Client: The target is the large ribosomal subunit protein bL25 from Selenomonadales, possibly just one domain of it. The site mixes greasy side chains, charged groups and exposed backbone. How does an antibody cover the first while giving the other two suitable partners?

The target sequence: MSECIRAIPRTEKVNKVRKDGFVPGVVYGGNLAGSQPVKFEEKRLKKLLRHTYDPRLQVKINNEITPCVIQEVQRDSITGKLIHIALQVINDKTPLKINVPVVFCGQDVLQRRRLALQITRPEIMIRGRQEALPEYVEIDVSTKRLGDKITVADVTLKSNIRVINAANEILAVVTIAKLGLAS

The starting Fv: VH: QVQLVQSGGEVKKPGASVKVSCKASGYTFTNYLISWVRQAPGQGLEWMGWIYPKVGQTNYEQKFQGRVTMTTDTSTGTAYMELRSLTSDDTAVYYCARTEMRRFLFGFFFSMKVWGQGTTVTVSS VL: DIQLTQSPDSLAVSLGERATINCKSSQSIKENVLLGFGLAWYQQKPGQPPKLLIYWADERASGVPDRFSGSGSGTDFTLTISSLQAEDVAVYYCQQNDGGTVTFGGGTKVDIK

Consultant: We can follow that through each variant, comparing it with the incumbent, the best design so far. All structures and binding changes here come from computation, and none is measured. Numbering runs sequentially along each chain. I label antibody residues heavy or light; the others are the target's.

Client: What about heavy tyrosine 52 to asparagine with light aspartate 58 to arginine?

Consultant: The pair is predicted to be severely damaging, and no reliable complex emerges. Heavy Tyr52 rests on Pro101, while light Asp58 forms salt bridges with Lys46 and Arg50. Losing the ring or confronting those positive charges with another could each be responsible.

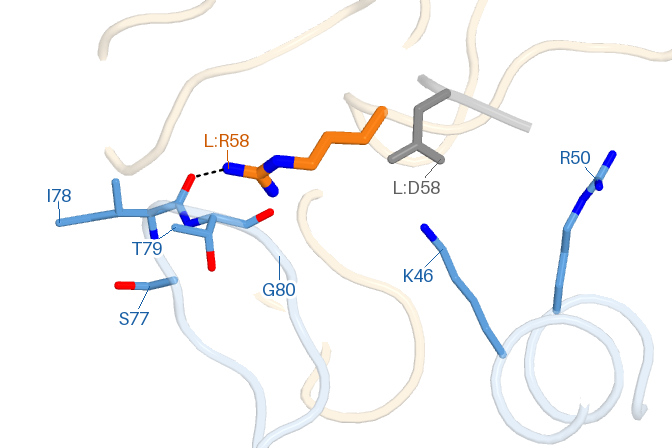
Light aspartate 58 to arginine near target Lys46 and Arg50, with the old side chain gray, the new orange and the target blue. Here and below, any dashes link polar atoms that lie close in one sampled model; some don't hold up in repeat predictions, and the text doesn't count them.

Client: And light glycine 36 to aspartate with light glycine 100 to glutamine?

Consultant: This too is predicted to be very damaging, leaving the binding mode uncertain. Light Gly36 only grazes Arg75, but light Gly100 makes a backbone hydrogen bond with Thr120, where a long side chain may not fit.

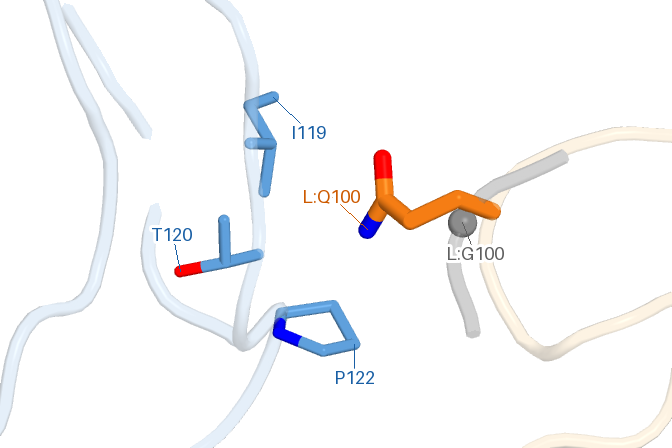
Light glycine 100 to glutamine beside target Ile119, Thr120 and Pro122.

Client: Heavy threonine 58 to isoleucine with light threonine 101 to serine?

Consultant: These are predicted to be damaging. Both positions hardly reach the target, before or after, so their own contacts explain little. Elsewhere, heavy Gln57 and heavy Phe104 lose hydrogen bonds to the backbone of Val102 and Asn99 respectively.

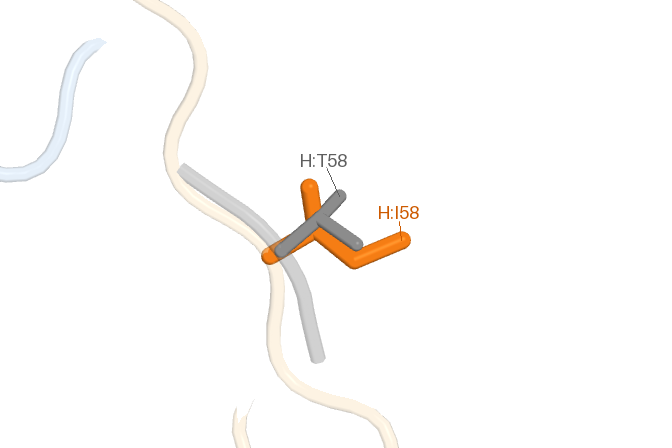
Heavy threonine 58 to isoleucine, with no target residue near enough to draw.

Client: Take heavy tryptophan 50 to valine, heavy glutamine 57 to tyrosine and light valine 33 to glutamate.

Consultant: The trio is predicted to be damaging. In CDR-H2, heavy Val50 loses the tryptophan's contact with Pro122. Heavy Tyr57 lies against Pro101 and Pro122 but gives up the glutamine's hydrogen bonds to the target backbone at Val102 and Phe104. Light Glu33 keeps the backbone bond to Arg75.

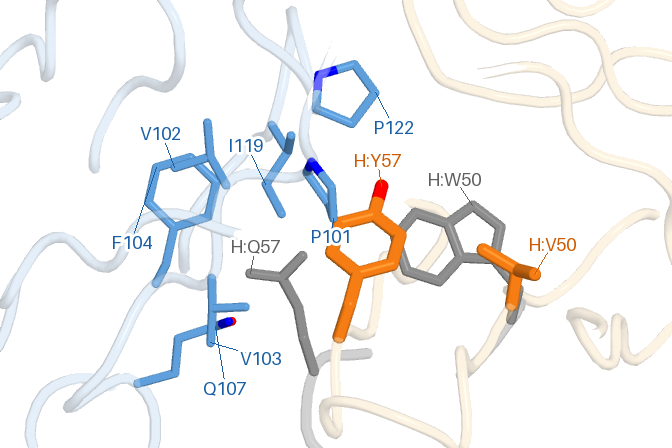
Heavy glutamine 57 to tyrosine and tryptophan 50 to valine near target Pro101, Val102, Phe104 and Pro122.

Client: How about heavy leucine 105 to phenylalanine, heavy phenylalanine 106 to proline and light glycine 100 to alanine?

Consultant: They are predicted to be tolerated, without displacing the incumbent. Heavy Phe105 trades Pro55, Ile70 and Lys97 for Leu49, heavy Pro106 finds Met125, and light Ala100 touches Thr120 instead of hydrogen bonding to it. Gains and losses seem to balance.

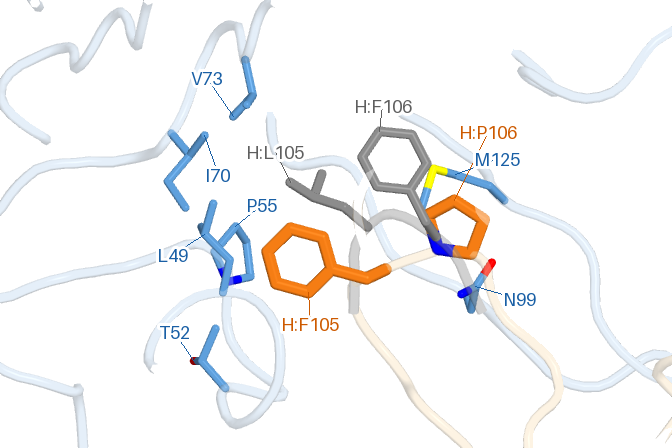
Heavy leucine 105 to phenylalanine and phenylalanine 106 to proline among target Leu49, Pro55, Ile70 and Met125.

Client: Heavy arginine 102 to valine with light glycine 100 to glutamine?

Consultant: That is predicted to be badly damaging, with no dependable pose. Heavy Arg102 lies against Tyr53, which valine may be too short to reach. Light Gln100 has now accompanied two large losses, making it suspect, though it never appears alone.

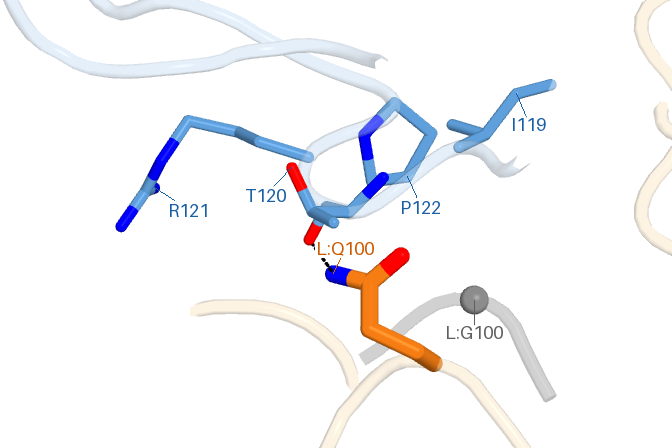
Light glycine 100 to glutamine near target Thr120, Arg121 and Pro122.

Client: Heavy glutamine 57 to isoleucine with light glutamate 31 to histidine?

Consultant: The combination is predicted to be strongly damaging, and its placement is unresolved. Isoleucine cannot make the glutamine's side-chain hydrogen bonds, and histidine removes light Glu31's salt bridge with Arg75. Either might matter.

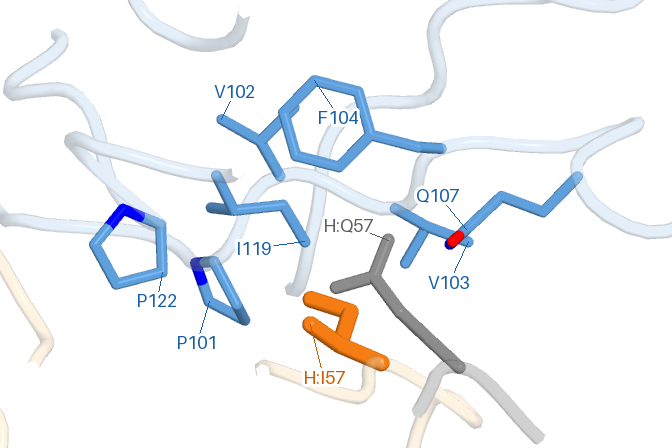
Heavy glutamine 57 to isoleucine beside target Val102, Val103, Phe104 and Ile119.

Client: What if heavy phenylalanine 104 to leucine joins heavy phenylalanine 108 to leucine?

Consultant: Shrinking both CDR-H3 rings is predicted to be damaging. Heavy Phe104 covers the loop from Thr52 to Pro55, which leucine only brushes. Heavy Leu108 keeps Pro122 but loses Pro101 and Glu123. Reduced coverage is a plausible cause.

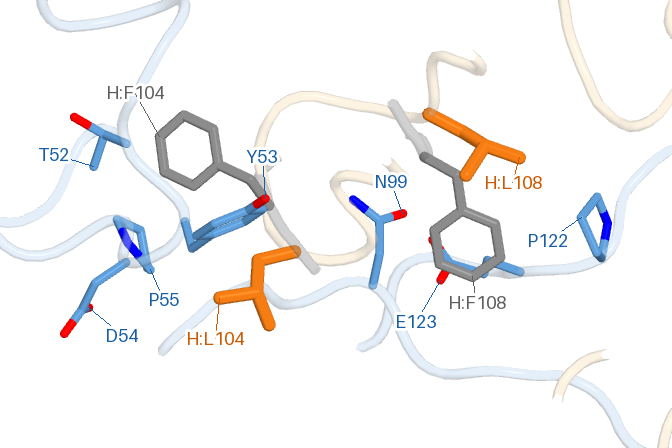
Heavy phenylalanine 104 to leucine and phenylalanine 108 to leucine near target Tyr53, Pro55, Pro122 and Glu123.

Client: Heavy methionine 101 to phenylalanine with light threonine 101 to phenylalanine?

Consultant: This variant is predicted to be advantageous and becomes the incumbent. The old side chains make little target contact, whereas heavy Phe101 meets Pro122 and Glu123, and light Phe101 meets Gln118. The rings probably fill spare room, although the pose also shifts and heavy Lys54 loses its salt bridge with Glu135.

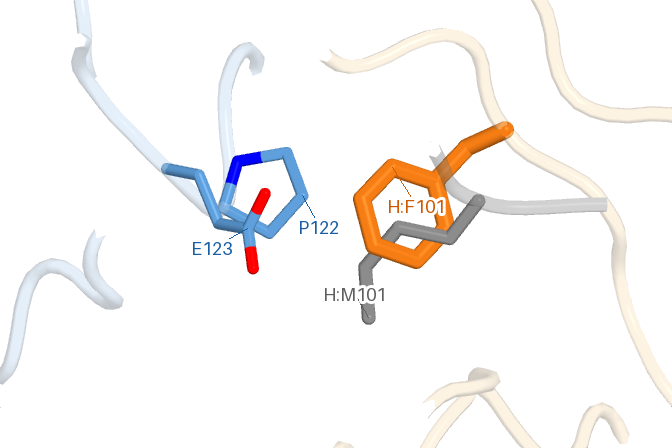
Heavy methionine 101 to phenylalanine beside target Pro122 and Glu123.

Client: Next come heavy phenylalanine 110 to tyrosine, light leucine 34 to alanine and light leucine 35 to isoleucine.

Consultant: Together they are predicted to be advantageous, and all three carry forward. Light Ala34 still touches Arg75 and Leu82 and adds a backbone hydrogen bond with Gly80. Light Ile35 extends its contact from Arg50 to Lys46 and Leu49. Heavy Tyr110 loosens from Pro122, so a closer CDR-L1 fit is the likelier explanation.

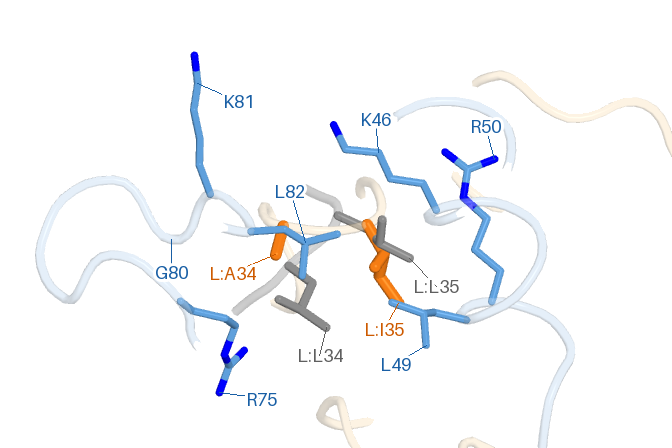
Light leucine 34 to alanine and leucine 35 to isoleucine among target Lys46, Leu49, Arg50, Arg75 and Gly80.

Client: Heavy tryptophan 50 to isoleucine, heavy phenylalanine 101 to valine and light alanine 34 to glutamine?

Consultant: The set is predicted to be very damaging. Both heavy positions lose their hold on the patch around Pro122. The pose moves, and light Gln34 exchanges the Gly80 bond for others to Leu49, Thr52 and Arg75, apparently too little compensation.

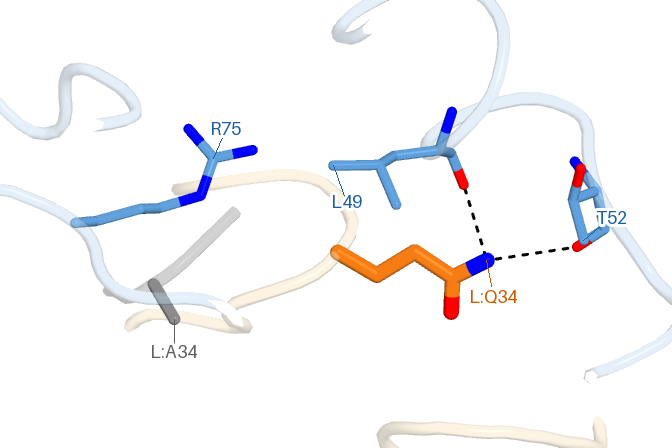
Light alanine 34 to glutamine near target Leu49, Thr52 and Arg75, with the old binder overlaid on the new pose.

Client: Heavy lysine 54 to arginine with heavy asparagine 59 to glutamate?

Consultant: These are predicted to be severely damaging, with no trustworthy arrangement. In the incumbent, heavy Lys54 touches Pro101 and heavy Asn59 hydrogen bonds to Ile119's backbone. Glutamate is longer, charged and unable to donate such a bond, though the bulkier arginine may contribute.

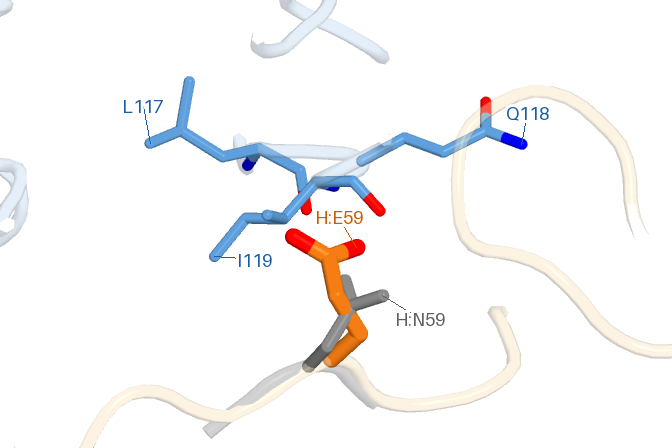
Heavy asparagine 59 to glutamate near target Leu117, Gln118 and Ile119, overlaid on the earlier pose.

Client: Heavy phenylalanine 104 to leucine, heavy phenylalanine 106 to lysine and light glycine 36 to serine?

Consultant: They are predicted to be tolerated, and the incumbent stays. Heavy Leu104 keeps Thr52 and Pro55 and gains Leu49, while dropping Tyr53, Ile70 and Met125. Heavy Lys106 leaves Leu49, Val73 and Arg75, and light Ser36 makes no lasting contact. The contacts don't explain why this costs so little, but neither ring seems essential here.

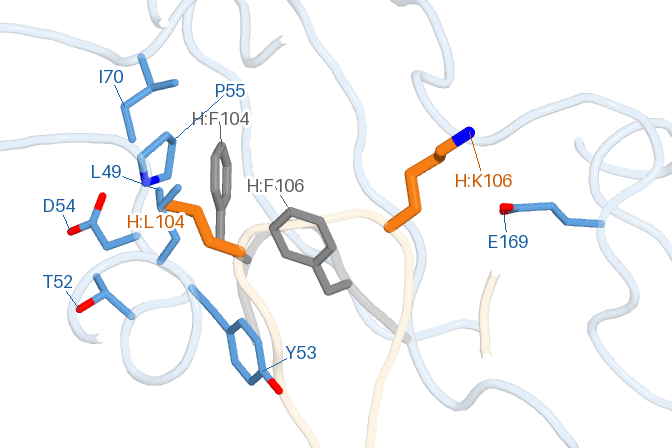
Heavy phenylalanine 104 to leucine and phenylalanine 106 to lysine near target Leu49, Thr52, Tyr53 and Pro55.

Client: Heavy phenylalanine 101 to arginine, light aspartate 58 to glutamine and light glycine 100 to phenylalanine?

Consultant: This variant is predicted to be strongly damaging, and no convincing pose forms. It removes a ring from Pro122, neutralizes a salt-bridge partner of Arg50 and adds bulk beside Thr120. Their effects cannot be separated.

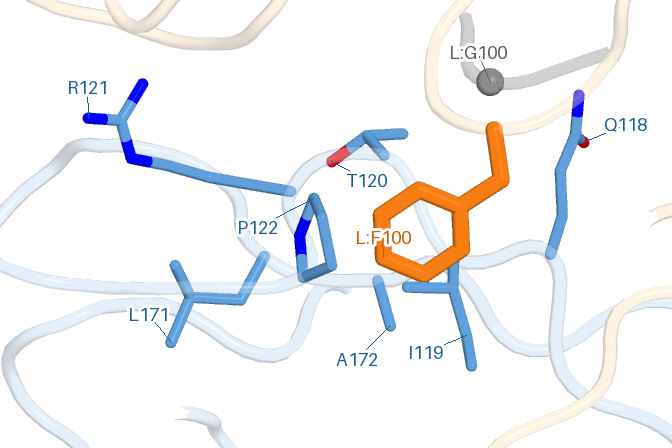
Light glycine 100 to phenylalanine near target Gln118, Ile119 and Thr120, overlaid on the earlier pose.

Client: Heavy leucine 33 to tyrosine with light glutamate 31 to leucine?

Consultant: The pair is predicted to be advantageous and gives a new incumbent. Neither old side chain holds the target by this stage. Light Leu31 settles against Arg75, Ser77 and Gly80, while heavy Tyr33 just grazes Pro101. The pose shifts, restoring heavy Lys54's bridge to Glu135, so the benefit may be partly indirect.

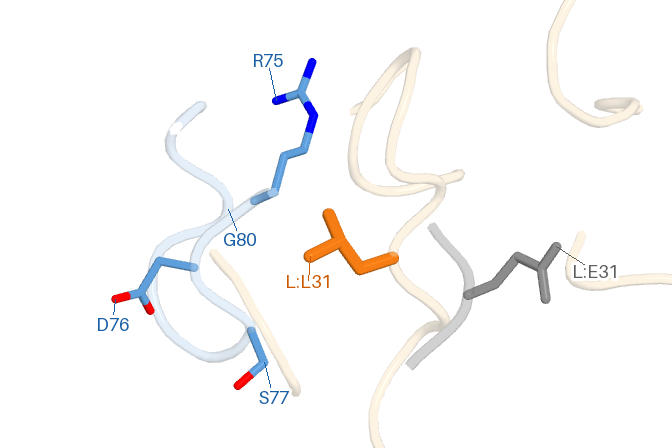
Light glutamate 31 to leucine near target Arg75, Ser77 and Gly80, with the old binder overlaid on the new pose.

Client: Light glycine 38 to serine with light glycine 100 to alanine?

Consultant: Both together are predicted to be tolerated, leaving the incumbent in place. Light position 38 stays clear of the target, and light Ala100 again replaces the Thr120 hydrogen bond with simple contact. A methyl group appears to fit.

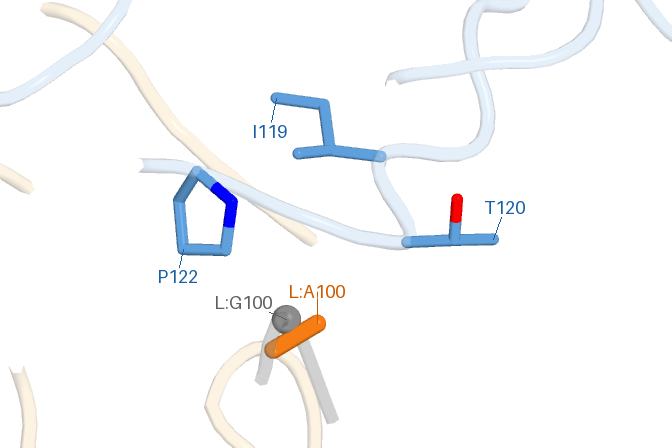
Light glycine 100 to alanine beside target Ile119, Thr120 and Pro122.

Client: Which design comes out best?

Consultant: The incumbent carrying heavy Tyr33, Phe101 and Tyr110 with light Leu31, Ala34, Ile35 and Phe101. It is predicted to bind far better than the start, with a confidently modelled interface.

Its sequence: VH: QVQLVQSGGEVKKPGASVKVSCKASGYTFTNYYISWVRQAPGQGLEWMGWIYPKVGQTNYEQKFQGRVTMTTDTSTGTAYMELRSLTSDDTAVYYCARTEFRRFLFGFFYSMKVWGQGTTVTVSS VL: DIQLTQSPDSLAVSLGERATINCKSSQSIKLNVAIGFGLAWYQQKPGQPPKLLIYWADERASGVPDRFSGSGSGTDFTLTISSLQAEDVAVYYCQQNDGGFVTFGGGTKVDIK

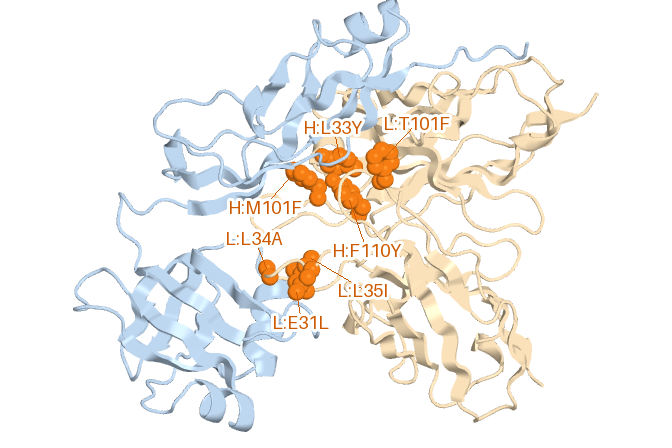
The final complex, with the target pale blue, the binder pale orange and mutated side chains as orange spheres.

Client: So what does this target want?

Consultant: Mutations always come in groups, so each preference is an inference. The predictions favor aromatic cover over Pro101 and Pro122 from heavy Trp50, Tyr52, Phe101 and Phe108, with light Phe101 against Gln118 to Thr120. They favor amides at heavy 57 and 59 to bond with exposed backbone, and acidic light Asp58 and Glu59 facing Arg50. CDR-L1 does well with nonpolar side chains: leucine at 31, alanine at 34 and isoleucine at 35. Heavy 104 to 106 are more forgiving. The predictions argue against shrinking the rings over the prolines, replacing those amides, removing the charge at light 58, or putting a large side chain at light 100.